# Changes to an antibody Fv modelled against NADH-quinone oxidoreductase subunit C

The surface covered by the binder ran across helices, strands and loops of NADH-quinone oxidoreductase subunit C from Chloroflexota, and mixed acidic, polar and hydrophobic side chains. All structures and binding outcomes below were computed, not measured.

Target sequence, possibly a single domain: MSDMETPLQAHLRAASRLLLQWSKETTTPEPNRVDVVIDATDLLAAVKAMQRANWGYLATITGIDLGVEAGEIELLYHFCSGAAVVTLRVRTPRDDPFVPSIYEIVPSVSFYERELIEMLGVTIVNTPNTQRLFLPDDWPAGVYPLRKDFKLEDAQTPGQGAGAGE

Starting Fv: VH: EVQLQESGPGLVQPSQSLSITCTVSGFSLTQNGVHWVRQSPGKGLEWLGVIRLRGKTEYNAAFISRLSISKDNSKSQVFFKMNSLQTNDTAIYFCVRENLVTLSFDYWGQGTLVTVSA VL: DVLMTQTPLSLPVSLGDQASISCRSSQTLQKSKTNTMLEWYLQKPGQSPKLLIYKASNRASGVPDRFSGSGSGTDFTLKISRVEAADLGVYYCFQSLKYPHTFGGGTKLEIK

In silico complex, binder last:
């Protein structure tokens, strides 16, 4: 793998070139991975481009609360093709987080999008289903367990402390 | 069908407060932002402010000392309040939907004329 | 505040003519390489403004392909390839990158 571009590296480079027009930053965290930071308003175009190029498949969506000081939530759209992984990274303000749904392009994401809504409180614009998957029916509105400032006492019934917004 | 409809007082006396209600249908206030824009002969179109999905507001600095925007998601209503009106606040006031996919104003209310006259 | 300057203020045309309207911003409107926060609206007499173009060059739903937007950075153009009577009214450019969001002064498209 020293002097020649491997098929893996060529495949990753093809994805990087495809996404270059939307890239705010491209990094290579591992030899088999490319991360591309894109703006939320370019998400649909980037996902469509990956699908049209038939570059792998969307394996999962994950989310990270970057914290109160950073003030952002980051969503990670992981495309896989053999050993290659290309991740679209999208950041949204933590105090009013939203991104467009990609359901109309990749219908299999519905459960991933619902998980983001439930666990991080991200609005997924135009997603077809926002019903809960994991949390109990009496879980307080506005309390998101994967946020970095979450405390177990926040999961108490409404009216025991400062009210969660809805 | 997406609709926004403003309901306001029509005539307001100087120094009084203006309250306008924007009633929306065909979309959810939890999925779209609502902006306020006014149109006057002297200033043309002016952006006044926005209320976003979770209630965060941003106001034009020229109006921030006297403007308040709030909403009731369950009633599909957005409330616009502006204090200390003067005659140069005479304008048509619009509520406007922001499409959060395109970040553009894709639907406008019909507008309500507010005249500030002694 | 971002100043939005439209030219001309009035544009008399004959039906079937091509029309071109300019908008210049005092600051760049690029949010990213491909994401330009510039919109065009048409307000017909007695009506609310309607969206024509978003992100400098994307036609809104239902807008005929005779309308085209172009430009980046600070200089933007709206073209109408064949003016119809339904196109008469006032055209506004609008930036949504910086608070406060700001409109241009308008360009009135009218029959000469």
């Amino acid at each position: 793998m020293s002097d020649m571009e491997t098929p893996l590296q060529a495949h990753l480079r093809a994805a990087s070139r495809l996404l270059l027009q939307w890239s705010k930053e491209t990094t290579t965290p591992e030899p088999n991975r490319v991360d591309v930071v894109i703006d939320a308003t370019d998400l649909l175009a980037a996902v469509k481009a990956m699908q049209r190029a038939n570059w792998g498949y969307l394996a999962t969506i994950t989310g990270i609360d970057l914290g109160v000081e950073a003030g952002e939530i980051e969503l990670l759209y992981h495309f896989c093709s053999g050993a290659a992984v290309v991740t679209l990274r999208v950041r949204t303000p933590r105090d009013d987080p939203f991104v467009p749904s990609i359901y109309e392009i990749v219908p299999s994401v519905s459960f991933y999008e619902r998980e983001l809504i439930e666990m991080l409180g991200v609005t997924i614009v135009n997603t077809p289903n926002t019903q809960r998957l994991f949390l109990p029916d009496d879980w307080p509105a506005g309390v998101y367990p994967l946020r970095k400032d979450f405390k177990l006492e926040d999961a108490q019934t409404p009216g025991q402390g400062a009210g969660a917004g809805e | 069908e997406v609709q926004l409809q403003e309901s306001g007082p029509g005539l307001v006396q100087p120094s009084q407060s203006l309250s306008i209600t924007c009633t929306v249908s065909g979309f959810s206030l939890t999925q779209n932002g609502v902006h306020w824009v006014r149109q006057s002969p002297g200033k043309g179109l002016e952006w006044l402010g926005v209320i976003r999905l979770r209630g965060k507001t941003e106001y034009n600095a020229a109006f921030i000392s006297r403007l308040s925007i709030s909403k009731d998601n369950s009633k599909s209503q957005v409330f616009f309040k502006m204090n200390s009106l003067q005659t140069n606040d005479t304008a048509i006031y619009f509520c406007v939907r922001e499409n959060l996919v395109t970040l553009s104003f894709d639907y406008w209310g019909q507008g309500t004329l507010v005249t500030v006259s002694a | 505040d971002v100043l939005m300057t439209q030219t001309p203020l009035s544009l008399p045309v004959s039906l079937g003519d091509q029309a071109s309207i300019s908008c210049r911003s005092s600051q760049t409107l690029q949010k990213s390489k491909t994401n330009t926060m510039l919109e065009w609206y048409l307000q017909k007499p007695g009506q609310s403004p309607k969206l024509l173009i978003y992100k400098a060059s994307n036609r809104a739903s239902g807008v005929p392909d005779r309308f085209s937007g172009s430009g980046s950075g600070t200089d933007f153009t709206l073209k109408i390839s064949r003016v119809e009577a339904a196109d008469l009214g006032v055209y506004y450019c609008f930036q949504s990158l910086k608070y406060p969001h700001t409109f241009g002064g308008g360009t009135k498209l009218e029959i000469k």

Binder residues are marked HC (heavy chain) or LC (light chain), and unmarked residues belong to the target. Numbering is sequential along each chain. Each mutant was built on and compared with the template, the best design up to that point.

## 1. HC p.Arg54Tyr/p.Lys56Arg/LC p.Ser32Asn

In CDR-H2, HC Arg54 lay against and hydrogen-bonded to Asp96 (through backbone) and Tyr144, close to the like-charged Arg147. HC Lys56 formed a salt bridge with Asp95, and LC Ser32 in CDR-L1 grazed Asp42. Predicted affinity declined sharply from the template. No reliable complex emerged. Losing a positive charge beside the acidic loop may have contributed, but no change was isolated.

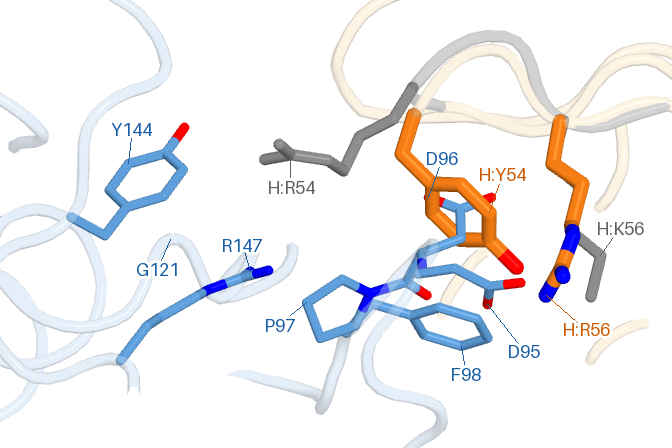
HC p.Arg54Tyr/p.Lys56Arg overlaid on the template pose near Asp95, Asp96 and Tyr144, with old side chains gray, new ones orange and target residues blue. Dashes in these pictures mark polar contacts in a single prediction; the text follows the consensus of the predictions, so the two can differ.

## 2. HC p.Arg52His

HC Arg52 in CDR-H2 rested against Asp96. The change rendered the binder less potent in the prediction. Histidine only brushed Asp96, although LC Asn35 and LC Lys55 gained hydrogen bonds to Asp42 and Thr41, respectively. A short, mostly neutral ring probably complemented the aspartate less well than a long cation.

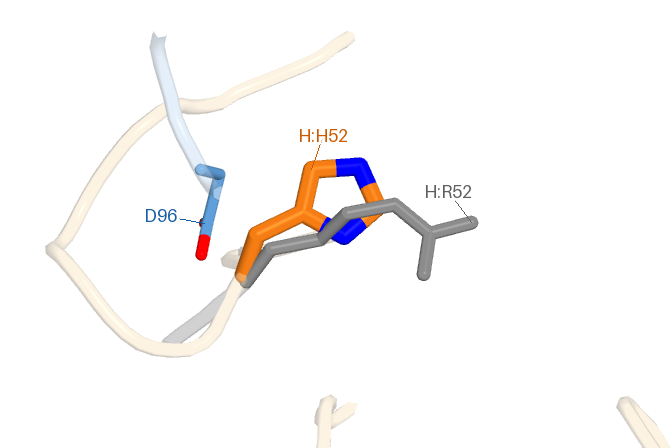
HC p.Arg52His beside Asp96.

## 3. HC p.Arg54Asn/LC p.Ser32Asn

HC Arg54 touched Asp96 and Tyr144, while LC Ser32 lay at the edge of Asp42. The computed consequence for complex formation was a large loss, and the binder could not be placed with confidence. Like mutant 1, this one removed the HC 54 charge and carried LC Asn32, so either could have been responsible.

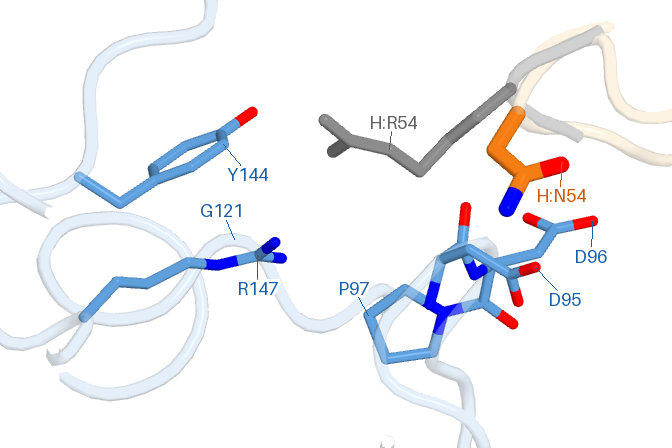
HC p.Arg54Asn overlaid on the template pose near Asp96, Tyr144 and Arg147.

## 4. HC p.Arg52Lys/p.Arg54Lys

Both arginines contacted Asp96, and HC Arg54 also reached Tyr144 and approached Arg147. Introduced together, the changes improved predicted binding, and the mutant became the template. HC Lys52 touched Asp96 lightly. HC Lys54 kept its Asp96 contacts but left Tyr144 and Arg147, and HC Leu53 now met Phe98. Lysine may have preserved attraction to the acidic loop with less repulsion from Arg147, though neither change was tested alone.

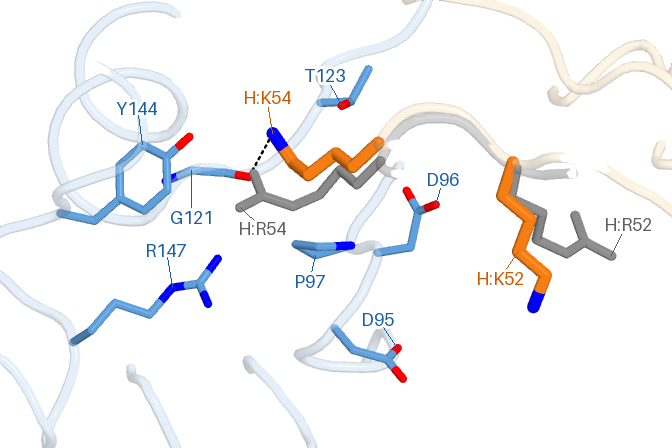
HC p.Arg52Lys/p.Arg54Lys with Asp96, Tyr144 and Arg147.

## 5. HC p.Lys52His/p.Val101Leu/LC p.Ser32Gly

All three original residues made light contacts: HC Lys52 with Asp96, LC Ser32 with Lys24 and Asp42, and HC Val101 in CDR-H3 with Thr41, Leu44, Pro100, Val125 and Asn126. The modelled mutant was seemingly a much weaker binder and had no dependable pose. Histidine at HC 52 had already been unfavorable, and leucine may have crowded the hydrophobic patch.

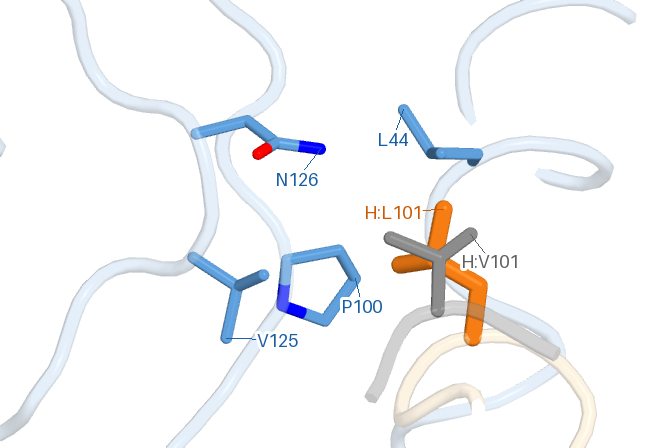
HC p.Val101Leu among Leu44, Pro100, Val125 and Asn126.

## 6. HC p.Leu53Phe/p.Lys56Arg/LC p.Ser32Lys

HC Leu53 sat against Phe98 and Thr123, with a backbone hydrogen bond to Asp96. HC Lys56 paired with Asp95, and LC Ser32 skimmed Lys24 and Asp42. Computed affinity fell far below the template's, and placement was uncertain. Each replacement was larger, so crowding was plausible, as was repulsion between LC Lys32 and Lys24.

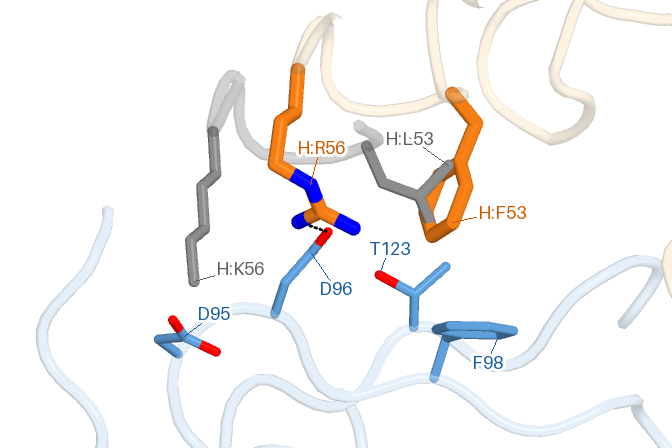
HC p.Leu53Phe/p.Lys56Arg with Asp95, Asp96, Phe98 and Thr123.

## 7. HC p.Lys52His/p.Leu53His

HC Lys52 bordered Asp96, and HC Leu53 contacted Asp96, Phe98 and Thr123. The pair of changes was predicted to leave the binder far less potent. No trustworthy pose was obtained. The loss exceeded that with HC His52 alone on the earlier template, suggesting that a polar ring also fitted poorly against Phe98.

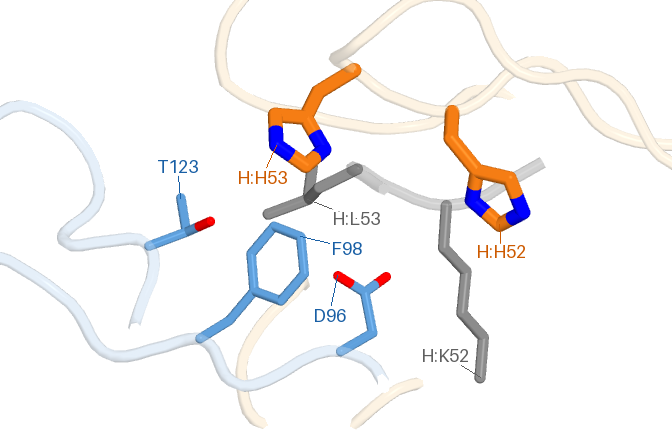
HC p.Lys52His/p.Leu53His near Asp96, Phe98 and Thr123.

## 8. HC p.Leu100Ala/p.Val101Ser/p.Leu103Thr

In CDR-H3, HC Leu100 covered Phe98 and Val125, HC Val101 lightly touched the patch around Pro100, and HC Leu103 lay on Thr41 and Phe98. Modelled complex formation suffered a large loss, with no settled arrangement. Smaller or more polar side chains presumably buried too little of this hydrophobic surface.

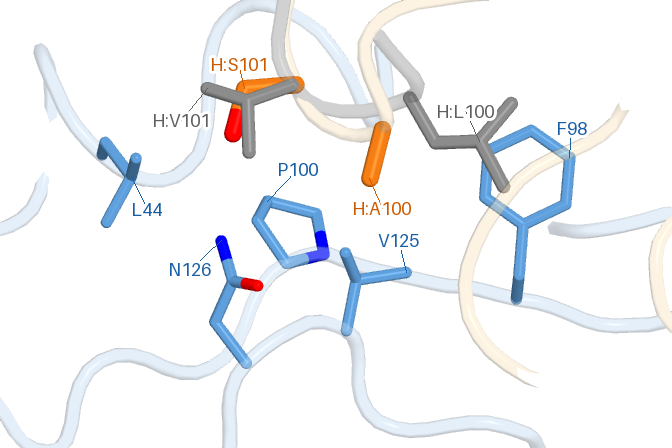
HC p.Leu100Ala/p.Val101Ser overlaid on the template pose near Phe98, Pro100 and Val125.

## 9. HC p.Gln31Ile/LC p.Asn35Lys

HC Gln31 in CDR-H1 hydrogen-bonded to the Asn126 backbone, and LC Asn35 in CDR-L1 to Asp39 and Thr41. Together the changes severely impaired predicted binding. The complex was not reliably modelled. Isoleucine has no side-chain hydrogen-bonding group, and lysine may have been too long to replace the amide despite its complementary charge.

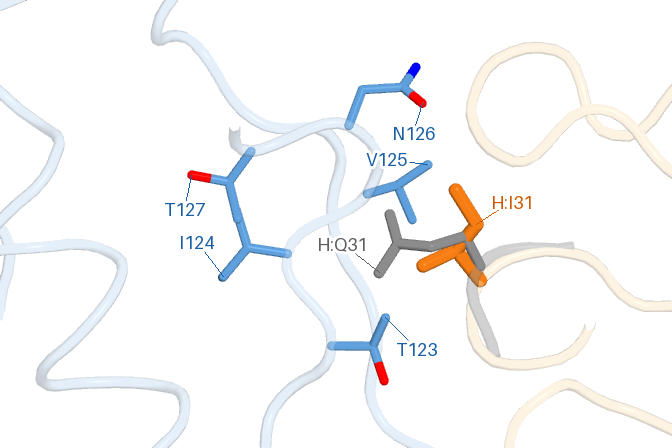
HC p.Gln31Ile overlaid on the template pose near Ile124, Val125 and Asn126.

## 10. HC p.Leu100Ile

HC Leu100 rested on Phe98 and Val125. The modelled mutant was seemingly no different as a binder, and the template was retained. Isoleucine kept both contacts and added Pro100, while HC Gly55 and HC Lys56 gained backbone hydrogen bonds to Asp96. The patch apparently accepted either aliphatic isomer, and the extra contacts brought no evident benefit.

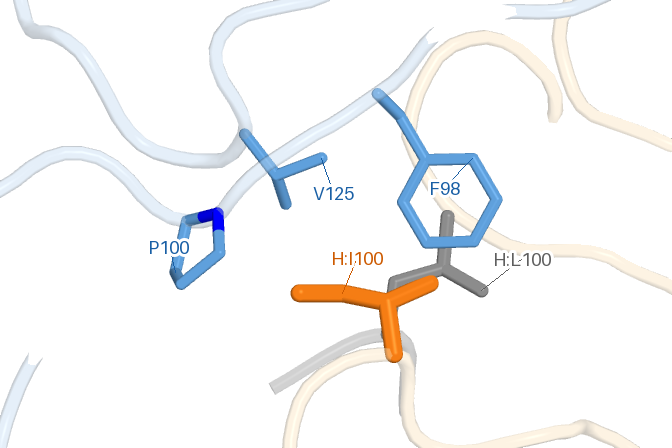
HC p.Leu100Ile with Phe98, Pro100 and Val125.

## 11. HC p.Gln31Glu/p.Leu103Arg/LC p.Ser32Ile

HC Gln31 bonded to the Asn126 backbone, HC Leu103 contacted Thr41 and Phe98, and LC Ser32 grazed Lys24 and Asp42. Predicted affinity dropped steeply, and no credible pose remained. Glutamate lacks glutamine's hydrogen-bond donor, and arginine put a charge where leucine had covered Phe98. Either could have mattered, as could the bulkier LC Ile32.

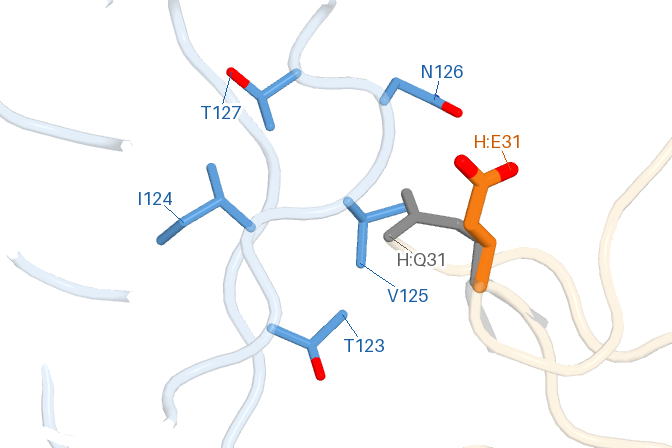
HC p.Gln31Glu overlaid on the template pose near Ile124, Asn126 and Thr127.

## 12. LC p.Lys31Ile

LC Lys31 in CDR-L1 lay against Asp39 and formed a salt bridge with it. In the prediction, the change made the binder much less potent. Its position on the target became uncertain. This template apparently depended on the charge pair, which isoleucine could not supply.

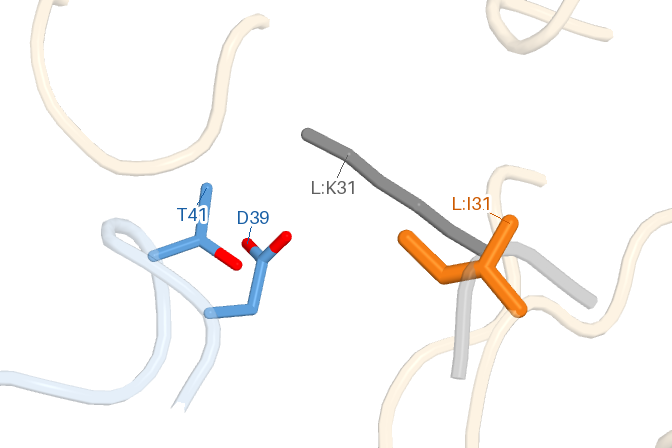
LC p.Lys31Ile overlaid on the template pose near Asp39 and Thr41.

## 13. HC p.Gly33Arg

HC Gly33 in CDR-H1 had no persistent target contact. The computed effect on complex formation was a large gain, and the mutant became the template. Arginine formed a salt bridge with Asp96 and lay against Phe98. HC Leu53 also closed on Asp96, and HC Lys54 hydrogen-bonded to Tyr144. The long cation probably filled unused space while complementing both the acid and the neighboring aromatic ring.

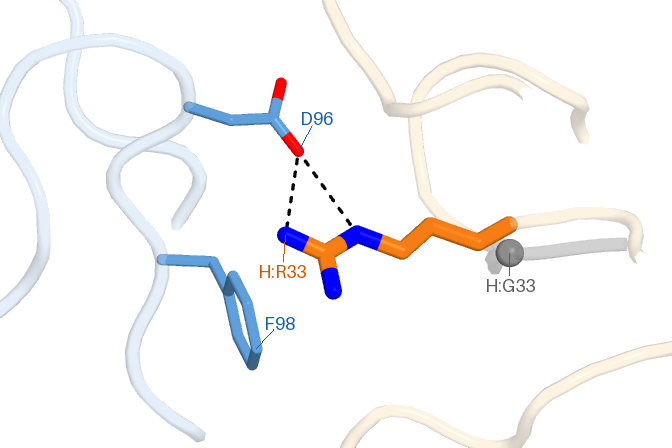
HC p.Gly33Arg with Asp96 and Phe98.

## 14. HC p.Val34Ala

HC Val34 in CDR-H1 made no lasting contact with the target. The change had essentially no effect on predicted binding and was not kept. Alanine also stayed clear, consistent with a position outside the interface. LC Lys55 in CDR-L2 lost its hydrogen bond to the Thr41 backbone at no apparent cost.

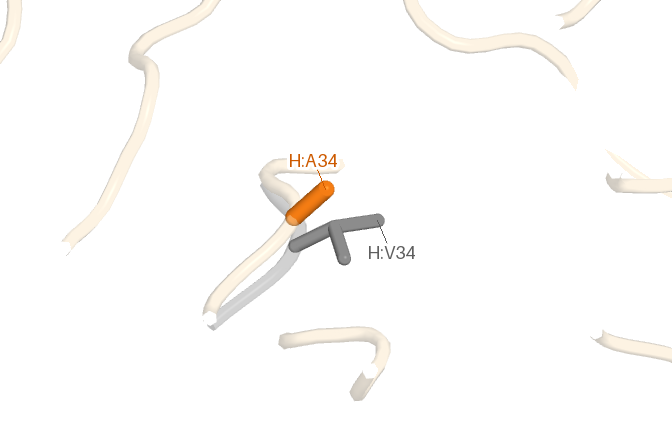
HC p.Val34Ala, with no target residue close enough to be drawn.

## 15. LC p.Lys33Arg

LC Lys33 in CDR-L1 hydrogen-bonded to the Leu20 backbone. The modelled mutant appeared to bind about as well as the template, which stayed in place. Arginine reached the backbones of both Leu20 and Gln21, but such peripheral bonds may have offered little over bonds to water.

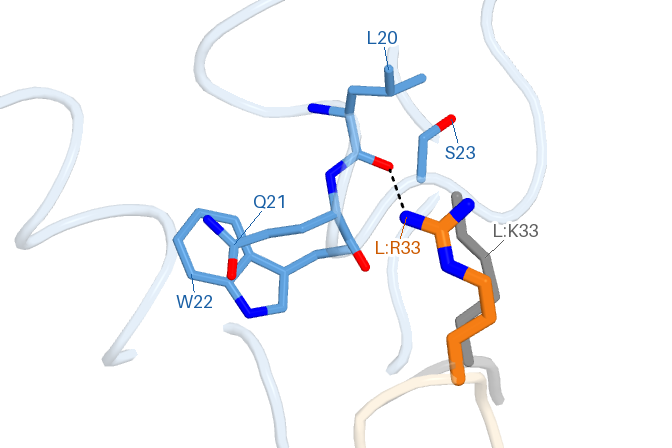
LC p.Lys33Arg beside Leu20, Gln21 and Trp22.

## 16. LC p.Lys33Asn

This change replaced the same lysine, bonded to the Leu20 backbone, with a short amide. Predicted affinity showed no real departure from the template, which was again retained. Asparagine lost the bond and only skimmed Gln21 and Ser23. With mutant 15, this suggested that neither charge nor reach mattered much here.

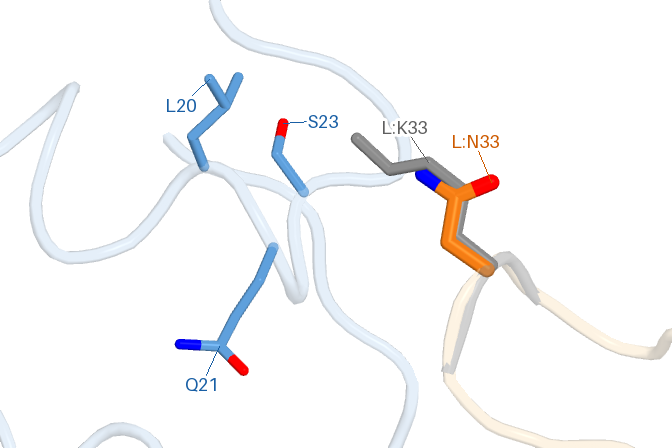
LC p.Lys33Asn near Leu20, Gln21 and Ser23.

## 17. HC p.Thr102Asp/LC p.Leu29Val/p.Lys31Ile

HC Thr102 in CDR-H3 and LC Leu29 in CDR-L1 had no persistent target contacts, whereas LC Lys31 was salt-bridged to Asp39. The combination rendered the binder more potent in the prediction and was carried forward. HC Asp102 grazed Thr41, LC Ile31 grazed Asp39, and LC Val29 remained clear. LC Ser32 now hydrogen-bonded to Asp39, and HC Val101 settled against Pro100 with a backbone hydrogen bond to Thr41. LC Asn35 and LC Lys55 lost bonds to Thr41 and its backbone, respectively.

LC p.Lys31Ile alone had been very unfavorable in mutant 12. The rearranged contacts, or the anchoring since added by HC Arg33, may have made the salt bridge dispensable. No individual change could be credited.

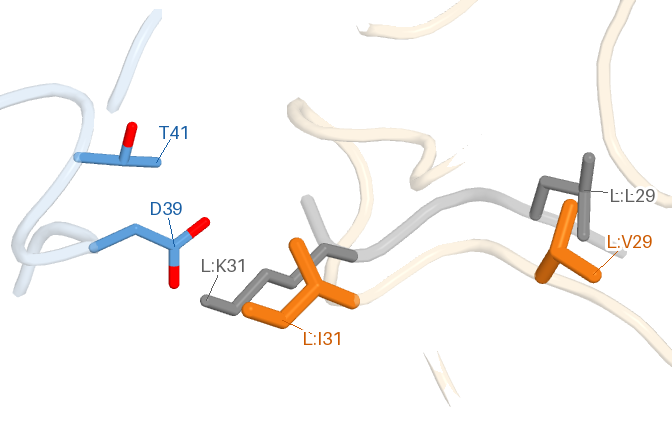
LC p.Leu29Val/p.Lys31Ile with Asp39 and Thr41.

## The resulting design

Mutant 17 was the best overall, with a confidently modelled interface and far better predicted binding than the starting Fv. It carried HC p.Gly33Arg/p.Arg52Lys/p.Arg54Lys/p.Thr102Asp/LC p.Leu29Val/p.Lys31Ile.

Final sequence: VH: EVQLQESGPGLVQPSQSLSITCTVSGFSLTQNRVHWVRQSPGKGLEWLGVIKLKGKTEYNAAFISRLSISKDNSKSQVFFKMNSLQTNDTAIYFCVRENLVDLSFDYWGQGTLVTVSA VL: DVLMTQTPLSLPVSLGDQASISCRSSQTVQISKTNTMLEWYLQKPGQSPKLLIYKASNRASGVPDRFSGSGSGTDFTLKISRVEAADLGVYYCFQSLKYPHTFGGGTKLEIK

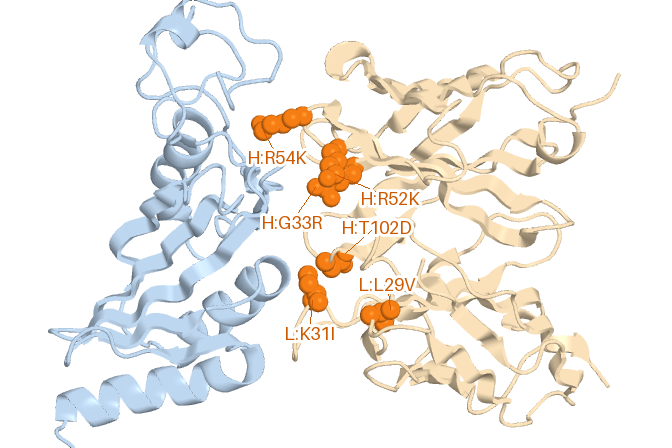
The final complex, with the target pale blue, the binder pale orange and side chains differing from the start as orange spheres.

## What the predictions favored

The predictions favored long, positively charged side chains around the Asp95–Asp96 loop: arginine at HC 33, the clearest single gain, and lysines at HC 52, 54 and 56. Beside them, the patch formed by Phe98, Pro100, Thr123 and Val125 suited medium-sized aliphatic residues, with leucine at HC 53 and 103, leucine or isoleucine at HC 100, and valine at HC 101.

Hydrogen bonds completed the modelled interface. HC Gln31 met the Ile124 and Asn126 backbone, while LC Ser32, LC Thr34, LC Asn35 and LC Lys55 engaged the stretch containing Asp39, Thr41 and Asp42. HC 34 and LC 33 tolerated the changes tried.

The predictions disfavored histidine at HC 52, and removal of LC Lys31 without other support. Neutral residues at HC 54, smaller, bulkier or polar residues on the hydrophobic patch, and replacements of HC Gln31, HC Lys56, LC Ser32 or LC Asn35 also fared poorly, but only in combinations that left individual effects unresolved.